Mutating a nanobody against Chlorobium luteolum guanylate kinase

The target is guanylate kinase from Chlorobium luteolum: MAEEIERVGRLVVFSAPSGTGKSTIARRVLERFPSMRFSVSATTRPMREGEVDGVNYHFLSKEDFESEIRNGGFIEHEFFFGNHYGTLLQKTREAMAQGTDLLLDLDVKGAMNLKKLFPDSSLLVFLAPPSMDVLKERLQSRKSEDEESLKLRLERARLELGFADRFDTVIINDTLEDAVEAVILAISNFLSTKQTT

The starting nanobody: QVQLQESGGGLVQPGGSLRLSCAASGSISSIYLMGWYRQPPGKQREWVATIIGGEIISYADSVKGRFAISRDNAKNTVYLQMNDLKPEDTAVYYCNAIYNGVRSWGQGTQVTVSS

Modelled complex:
Amino acid sequence: MAEEIERVGRLVVFSAPSGTGKSTIARRVLERFPSMRFSVSATTRPMREGEVDGVNYHFLSKEDFESEIRNGGFIEHEFFFGNHYGTLLQKTREAMAQGTDLLLDLDVKGAMNLKKLFPDSSLLVFLAPPSMDVLKERLQSRKSEDEESLKLRLERARLELGFADRFDTVIINDTLEDAVEAVILAISNFLSTKQTT
Amino acid sequence: QVQLQESGGGLVQPGGSLRLSCAASGSISSIYLMGWYRQPPGKQREWVATIIGGEIISYADSVKGRFAISRDNAKNTVYLQMNDLKPEDTAVYYCNAIYNGVRSWGQGTQVTVSS
């Protein structure tokens, strides 16, 4: 009782080039770790019918979102089709304080920033394709945009792969089941490591 | 488990060159990512260069244009050609590899750049 410190929740971050199968692996991870929660992003887009604030997104006004930007309240944020999207620092800290482990989907620069903020409480996982050729095939089979858009996505992927060594681990998604098992093992090892505060 | 062994370190004058090698061994088929880190005296280990699949290469800003990473897939060996060496390049250089989600480190090789 007196010697035991309340467990602080930990952060597992996925980054991956488009077409690497990240969402499928993320779902398998959440099934394996039922106490783990997917991080809920903030957005300025209006709530749609059937959505619930705090569940699908944290729905903010443009004014409130921009105020949070100015106050450094985001781990990362972007602007997309007229709306802001981001990961709230305070919501992340609140979940951790409650002992909740979070799964986050961030780009490579967002992941680097999260690691600076939570160096001992985060595991950065880069999900990689087996090769650029395999990634190209996967993007083409998804009926992607025209050839110019495909070229840009592949160049973006090359840039993102250049960050992979700076992640805590890199998991190759060649065979889905092997990738899932490798990710689960990495997360299990991370979560079993004793925290120091 | 991957075992990594660096070689090629030594003492060199400013402006000189060295070539580091790192051989990987163990029960392994192929290694996706190999790279180099370095730890300068009294400082934290810092990233230097990475090679993925022999085609995706990246460098830290401080070494671009002076260092070149390459690999020999048949030998599971990564190289770091270091040219135009400066006193600030003095460090223990560590090879690293990521295999099946596990990062392995070599024992390190000392590089000293001093007049």
């Amino acid at each position: 009782m007196a010697e035991e410190i309340e467990r602080v929740g930990r952060l597992v971050v996925f980054s991956a080039p488009s077409g690497t199968g990240k969402s499928t692996i993320a779902r398998r991870v959440l099934e394996r770790f039922p106490s783990m929660r997917f991080s809920v992003s903030a957005t300025t887009r209006p709530m749609r019918e059937g959505e619930v604030d705090g569940v699908n997104y944290h729905f903010l006004s443009k004014e409130d979102f921009e105020s949070e930007i100015r106050n450094g309240g985001f781990i990362e944020h972007e602007f997309f089709f007229g709306n802001h999207y981001g990961t709230l620092l305070q919501k992340t800290r609140e979940a951790m304080a409650q002992g909740t482990d979070l799964l986050l989907d961030l780009d490579v620069k967002g992941a680097m920033n999260l690691k600076k903020l939570f160096p001992d409480s985060s595991l950065l996982v880069f999900l990689a394709p087996p090769s650029m050729d395999v990634l190209k095939e996967r993007l083409q089979s998804r009926k992607s945009e025209d050839e110019e858009s495909l070229k840009l996505r592949l160049e973006r992927a090359r840039l993102e792969l250049g960050f992979a060594d700076r992640f805590d681990t890199v998991i190759i998604n060649d065979t889905l089941e092997d990738a899932v098992e490798a990710v689960i093992l990495a997360i299990s090892n991370f979560l079993s490591t004793k925290q120091t505060t | 488990q991957v075992q990594l062994q660096e070689s090629g370190g030594g003492l060199v004058q400013p402006g000189g060159s060295l070539r580091l090698s790192c051989a990987a061994s163990g029960s392994i088929s192929s290694i996706y990512l190999m790279g180099w880190y370095r730890q300068p005296p009294g400082k934290q280990r810092e990233w230097v260069a990475t090679i993925i699949g022999g085609e995706i290469i990246s460098y830290a800003d401080s070494v671009k244009g002076r260092f070149a990473i390459s690999r020999d897939n048949a030998k599971n060996t990564v190289y770091l050609q270091m040219n135009d060496l400066k006193p600030e390049d003095t460090a223990v250089y560590y090879c690293n590899a990521i295999y099946n989600g596990v990062r392995s480190w070599g024992q390190g090789t000392q590089v000293t750049v001093s007049s």

All structures and effects on binding described here were computed, not measured in an experiment.

The first mutant combined L33→Q in CDR1 with R103→P in CDR3 (numbering runs sequentially along each chain). L33 had rested against the target's A164 and D165, while R103 formed a salt bridge with D165 and hydrogen bonds to the backbone of D165 and F167. The modelled interaction got much weaker, and the nanobody could not be placed reliably. Proline cannot replace arginine's charge or hydrogen bonds, and glutamine makes a nonpolar contact polar, so either could have been responsible.

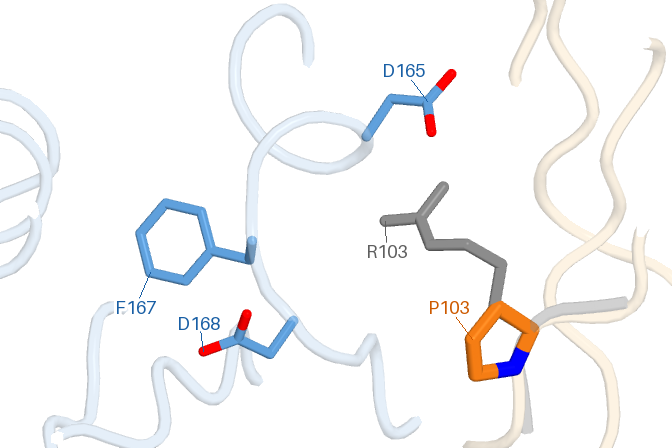
R103→P, overlaid on the earlier design's pose, near target D165, F167 and D168, with the old side chain gray, the new one orange and target residues blue. In every panel, a dashed line is a polar contact in that particular model; the text follows the consensus of the predictions, so the two can differ.

Next came G53→L in CDR2, where the glycine had no consistent contact with the target. This mutant came out ahead in the prediction and became the best design so far. The leucine lay against target S131 and L161, probably adding buried surface where there had been no side chain. Nearby, binder I56 picked up R158, although Y32 lost its contact with A128 and its hydrogen bond to the P129 backbone.

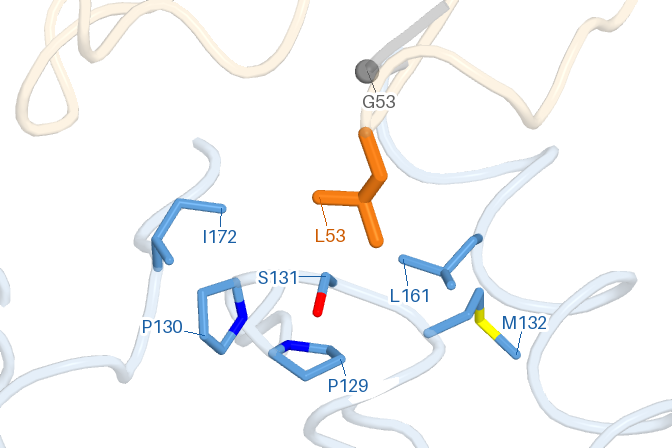
G53→L amid target P129, P130, S131, M132 and L161.

E55→D and I56→K were then tried together in CDR2. E55 had touched target M132 and formed a salt bridge with R158, and I56 had nestled against M132, R158 and L161. The pair fell far behind in the prediction, with no dependable binding position. Lysine would put a positive charge on a largely nonpolar patch beside R158, and aspartate has less reach than glutamate, but their effects were not separated.

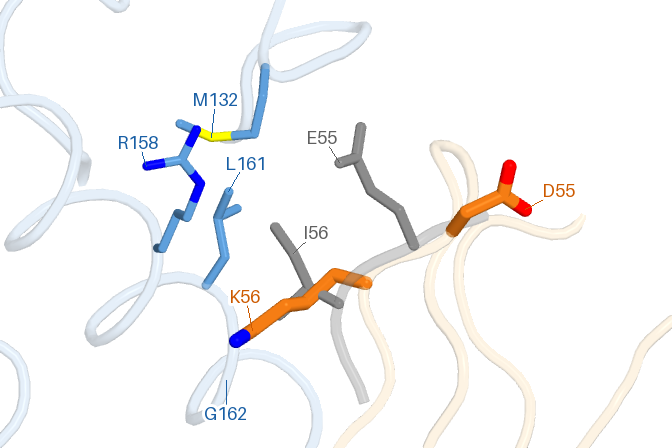
I56→K and E55→D beside target M132, R158, L161 and G162.

L33→N changed only the CDR1 leucine that sat on target A164 and D165. The modelled interaction weakened sharply and the docking became uncertain. Asparagine is close to leucine in size but polar, which suggests that this spot depends on a nonpolar side chain.

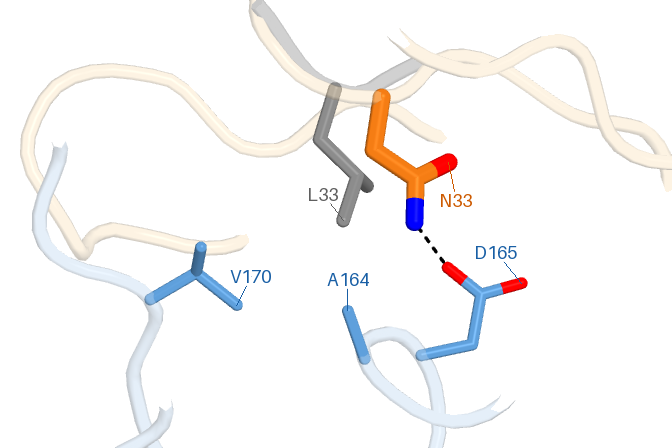
L33→N near target A164, D165 and V170.

R103→N replaced the arginine that held target D165 and the F167 backbone. It came out far behind in the prediction, again without a trustworthy placement. Asparagine can form hydrogen bonds, but it is short and neutral, so arginine's reach and charge probably mattered. Each of the first mutant's two positions had now proved sensitive on its own.

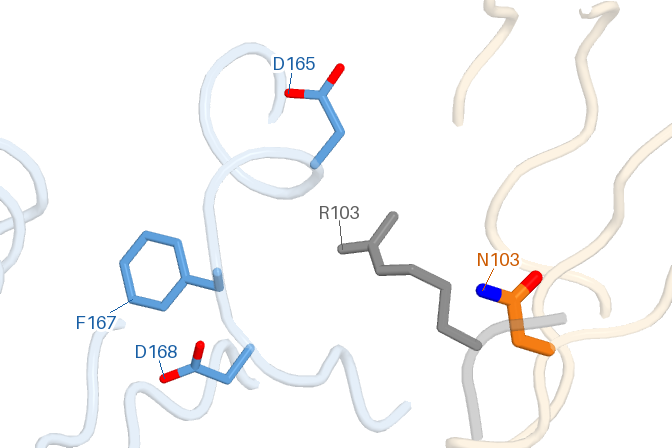
R103→N near target D165, F167 and D168.

Another mutant paired N96→E with I98→R in CDR3. N96 had only grazed target D165, and I98 had leaned on V170. The modelled interaction got much weaker. The nanobody shifted, leaving E96 without a steady partner and R98 just brushing D165. L33 came away from A164 and D165, and E55 moved close to the like-charged target D133. Trading a compact hydrophobic contact for a long charged side chain may have caused the shift, though the glutamate could have contributed.

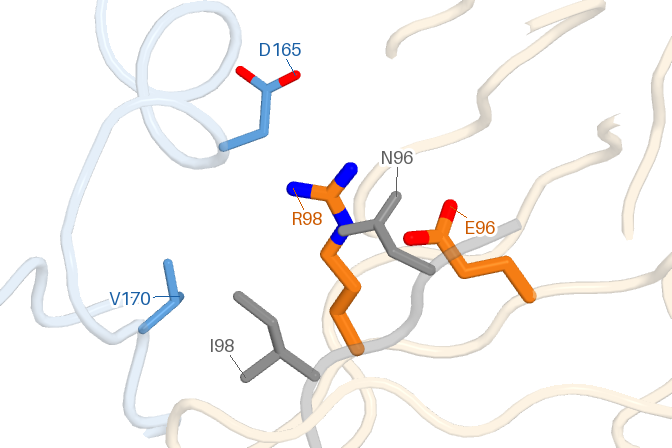
I98→R and N96→E with target D165 and V170.

In CDR2, I56→V was combined with S58→P. I56 had covered target M132, R158 and L161, and S58 had touched G162 and hydrogen-bonded to its backbone. The prediction put this mutant well behind. Neither new residue kept a steady contact, and binder I57 met L161 and G162 instead, while Y32, L33 and L53 each lost ground. Proline may have distorted the local backbone, or valine may have been too short for the patch.

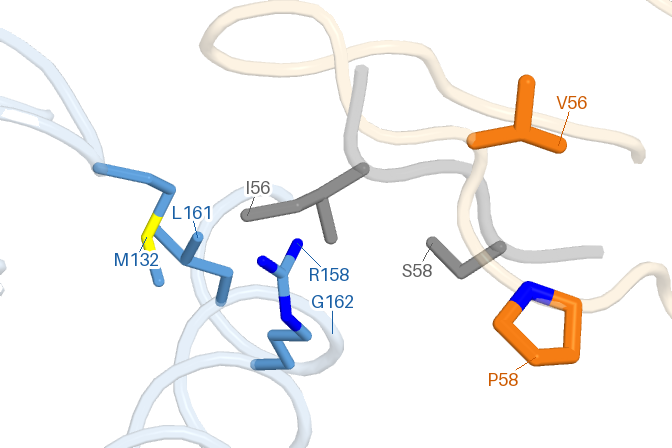
I56→V and S58→P near target M132, R158, L161 and G162.

T50→H altered a CDR2 threonine that sat against target D165 and hydrogen-bonded to it. The modelled interaction became far weaker, and no convincing arrangement of the complex emerged. With binder L33, Y37 and R103 also gathered around D165, there was probably no room for a ring in place of the small threonine.

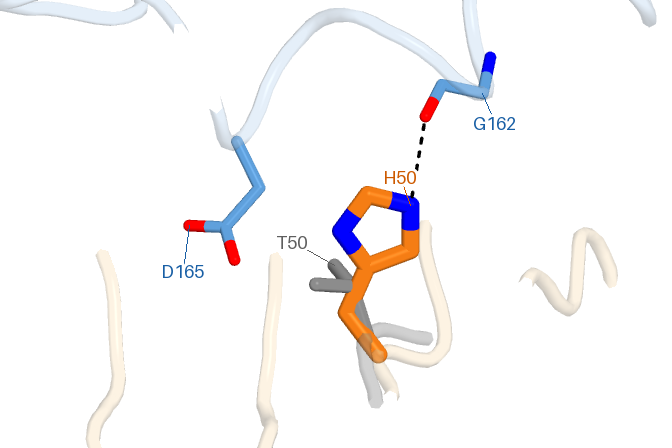
T50→H next to target G162 and D165.

Y32→E and L33→I changed neighbors in CDR1. Y32 had lain against target P130 and I172, and L33 against A164 and D165. This mutant came out far behind in the prediction and could not be docked with confidence. Glutamate swaps an aromatic ring for a charge on a hydrophobic surface, which seems the likelier problem. Isoleucine branches differently from leucine, however, and was not tested alone.

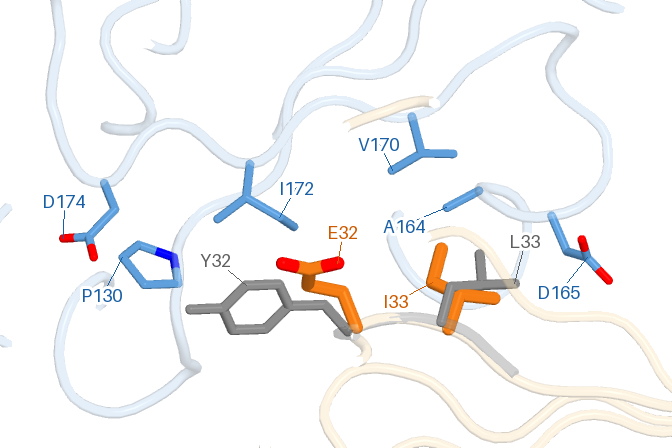
L33→I and Y32→E near target P130, A164, D165, V170 and I172.

The next mutant carried S58→A in CDR2 and G101→S in CDR3. S58 had contacted target G162 and bonded to its backbone, while G101 made a backbone hydrogen bond to T169. The modelled interaction got stronger, and both mutations joined L53 in the best design so far. A58 still touched G162, S101 kept the bond to T169, and framework W47 regained a contact with D165. These small changes do not clearly explain the gain, but they suggest that the hydroxyl at 58 was dispensable.

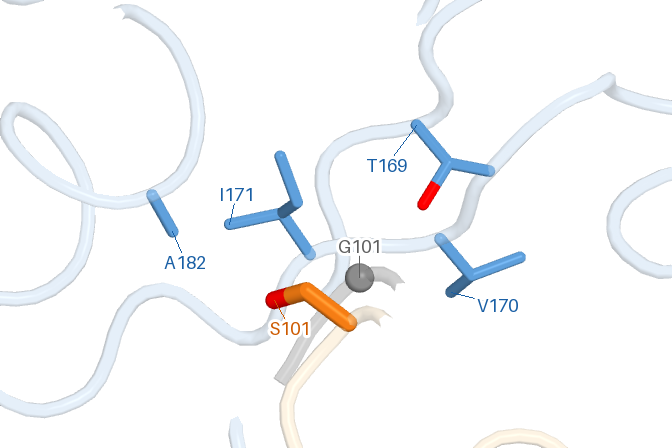
G101→S near target T169, V170, I171 and A182.

E55→K was then paired with the reversion A58→S. E55 had been touching target M132 and salt-bridging to R158, and A58 had rested on G162. The prediction came out about level, so neither mutation was kept. K55 only skimmed R158, S58 recovered its hydrogen bond to G162, and Y32 regained A128 and the P129 backbone. Meanwhile L53 lost L161 and S101 lost its bond to T169. Gains may have offset losses, but the salt bridge did not look essential, which points more toward I56→K as the trouble in the earlier E55→D, I56→K mutant.

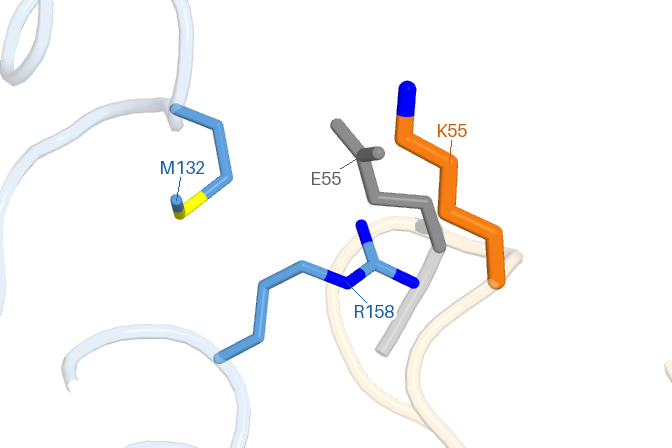
E55→K beside target M132 and R158.

N100→K changed a CDR3 residue with no regular target contact. The modelled interaction stayed about the same, and the mutation was dropped. Lysine found no partner either, as would be expected for a side chain outside the interface. Its neighbor S101 traded the bond to T169 for contact with target I171.

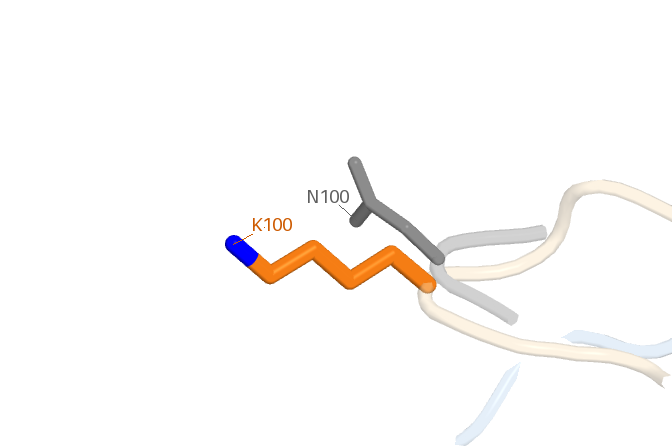
N100→K, with no target residue close enough to be drawn.

I98→V trimmed the CDR3 isoleucine resting on target V170. This mutant was neither ahead nor behind in the prediction and was not carried forward. Valine still reached V170, although S101 lost its bond to T169. A slightly smaller hydrophobic side chain apparently did the same job.

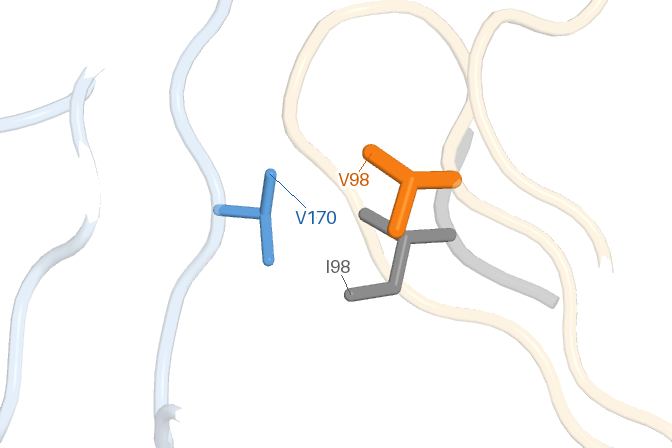
I98→V against target V170.

L53→K was tried with the reversion S101→G. L53 had been lying on target S131 and L161, and S101 had the backbone hydrogen bond to T169. The modelled interaction hardly changed, so the best design so far stood. K53 hydrogen-bonded to the P130 backbone, and G101 kept the T169 bond, which needs no side chain. Y32 regained A128 and P129, while E55 exchanged its R158 salt bridge for a bond to the M132 backbone. The new contacts may have compensated for the missing leucine.

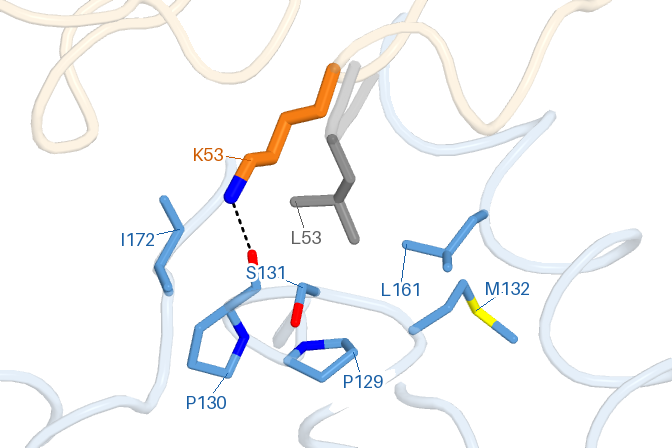
L53→K amid target P129, P130, S131, M132 and L161.

I28→T replaced a CDR1 residue that had no lasting contact with the target. The prediction was essentially unchanged, and isoleucine was retained. Threonine made no contact either, so polarity here probably mattered little to the interface.

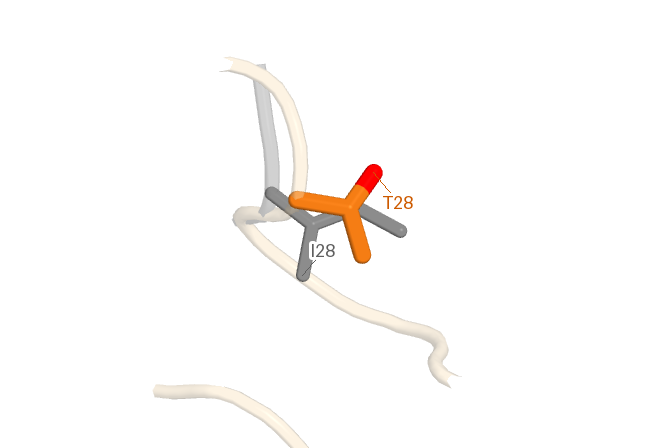
I28→T, with no target residue within drawing range.

I52→V in CDR2 was combined with N96→D in CDR3. I52 had sat against target L161, and N96 had lightly touched D165. The mutant came out ahead in the prediction and became the best design so far. V52 kept the L161 contact, and Y32 settled onto A128 and P129, recovering its hydrogen bond to the P129 backbone. S101 gave up T169 and now lay against I171, bonded to the I172 backbone, while L53 lost L161 and E55 lost M132. The smaller valine may have let the loops settle differently, but neither mutation was tested alone. D96 sat near the like-charged D165, so its own contact does not explain the gain.

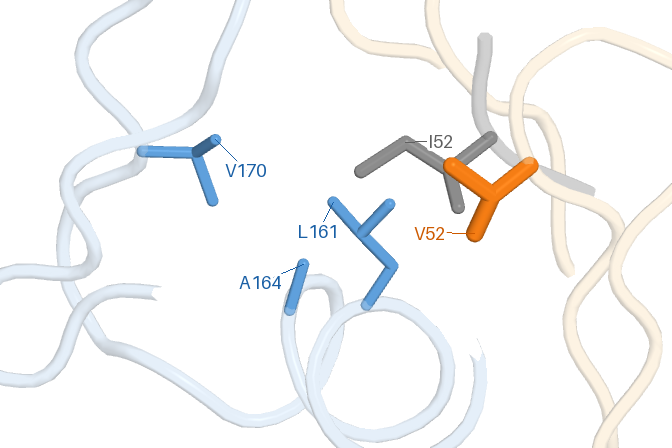
I52→V near target L161, A164 and V170.

L53→R was paired with S101→G. In this background, L53 had rested on target S131, and S101 had touched I171 and hydrogen-bonded to the I172 backbone. The modelled interaction got weaker, and both mutations were discarded. R53 only brushed P130 and S131, G101 scarcely reached V170, and the contacts of Y32 with P129 and V52 with L161 disappeared. Glycine at 101 had been tolerated alongside K53, so either the serine mattered more in its new position or arginine fitted less well than lysine.

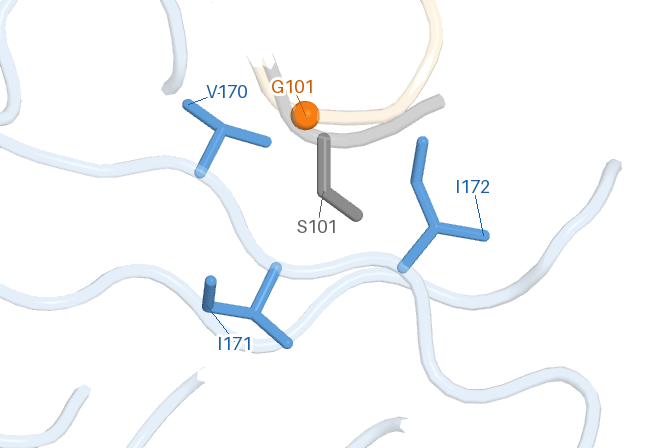
S101→G near target V170, I171 and I172.

The best design overall carried I52→V, G53→L, S58→A, N96→D and G101→S, and came out far ahead of the start in the prediction, with a confidently modelled interface: QVQLQESGGGLVQPGGSLRLSCAASGSISSIYLMGWYRQPPGKQREWVATIVLGEIIAYADSVKGRFAISRDNAKNTVYLQMNDLKPEDTAVYYCDAIYNSVRSWGQGTQVTVSS

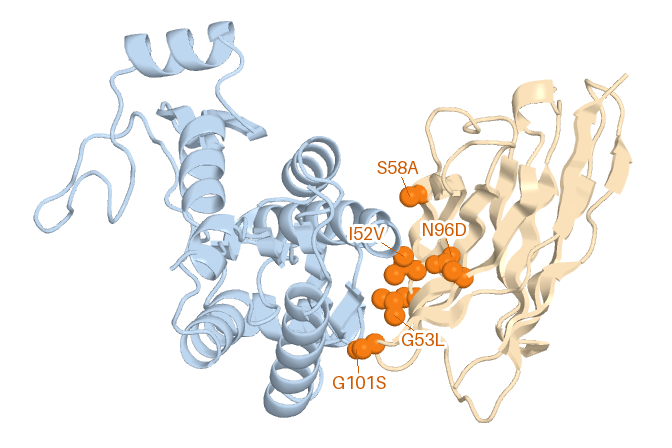
The whole final complex, with the target pale blue, the nanobody pale orange and the side chains that differ from the start shown as orange spheres.

For this target, the predictions favor a binder that surrounds the helical residue D165. In the nanobody, R103 supplied a long, positive side chain that also bonded to the target backbone, T50 a small hydrogen-bonding one, and L33 a nonpolar cover over A164 and D165. Single substitutions at each were very costly in the models. Framework Y37 added a bond to the D165 backbone and W47 a contact with R166, though neither was varied.

Around that center, the predictions mostly favor hydrophobic contacts: aromatic Y32 on target A128, P129, P130, L161 and I172, I56 across M132, R158 and L161, valine at 52 on L161, and isoleucine or valine at 98 on V170. They also favor leucine over glycine at 53, beside S131. Small residues suited 58, against G162, and 101, along the strand carrying I171 and I172. The E55 salt bridge appeared negotiable, and positions 28 and 100 tolerated the changes tried.

The predictions argue against polar replacements for L33, bulk at 50 and loss of the arginine at 103. Charges at 32, 56 or 98 and proline at 58 also look worth avoiding, with the caveat that each was seen only alongside a second mutation.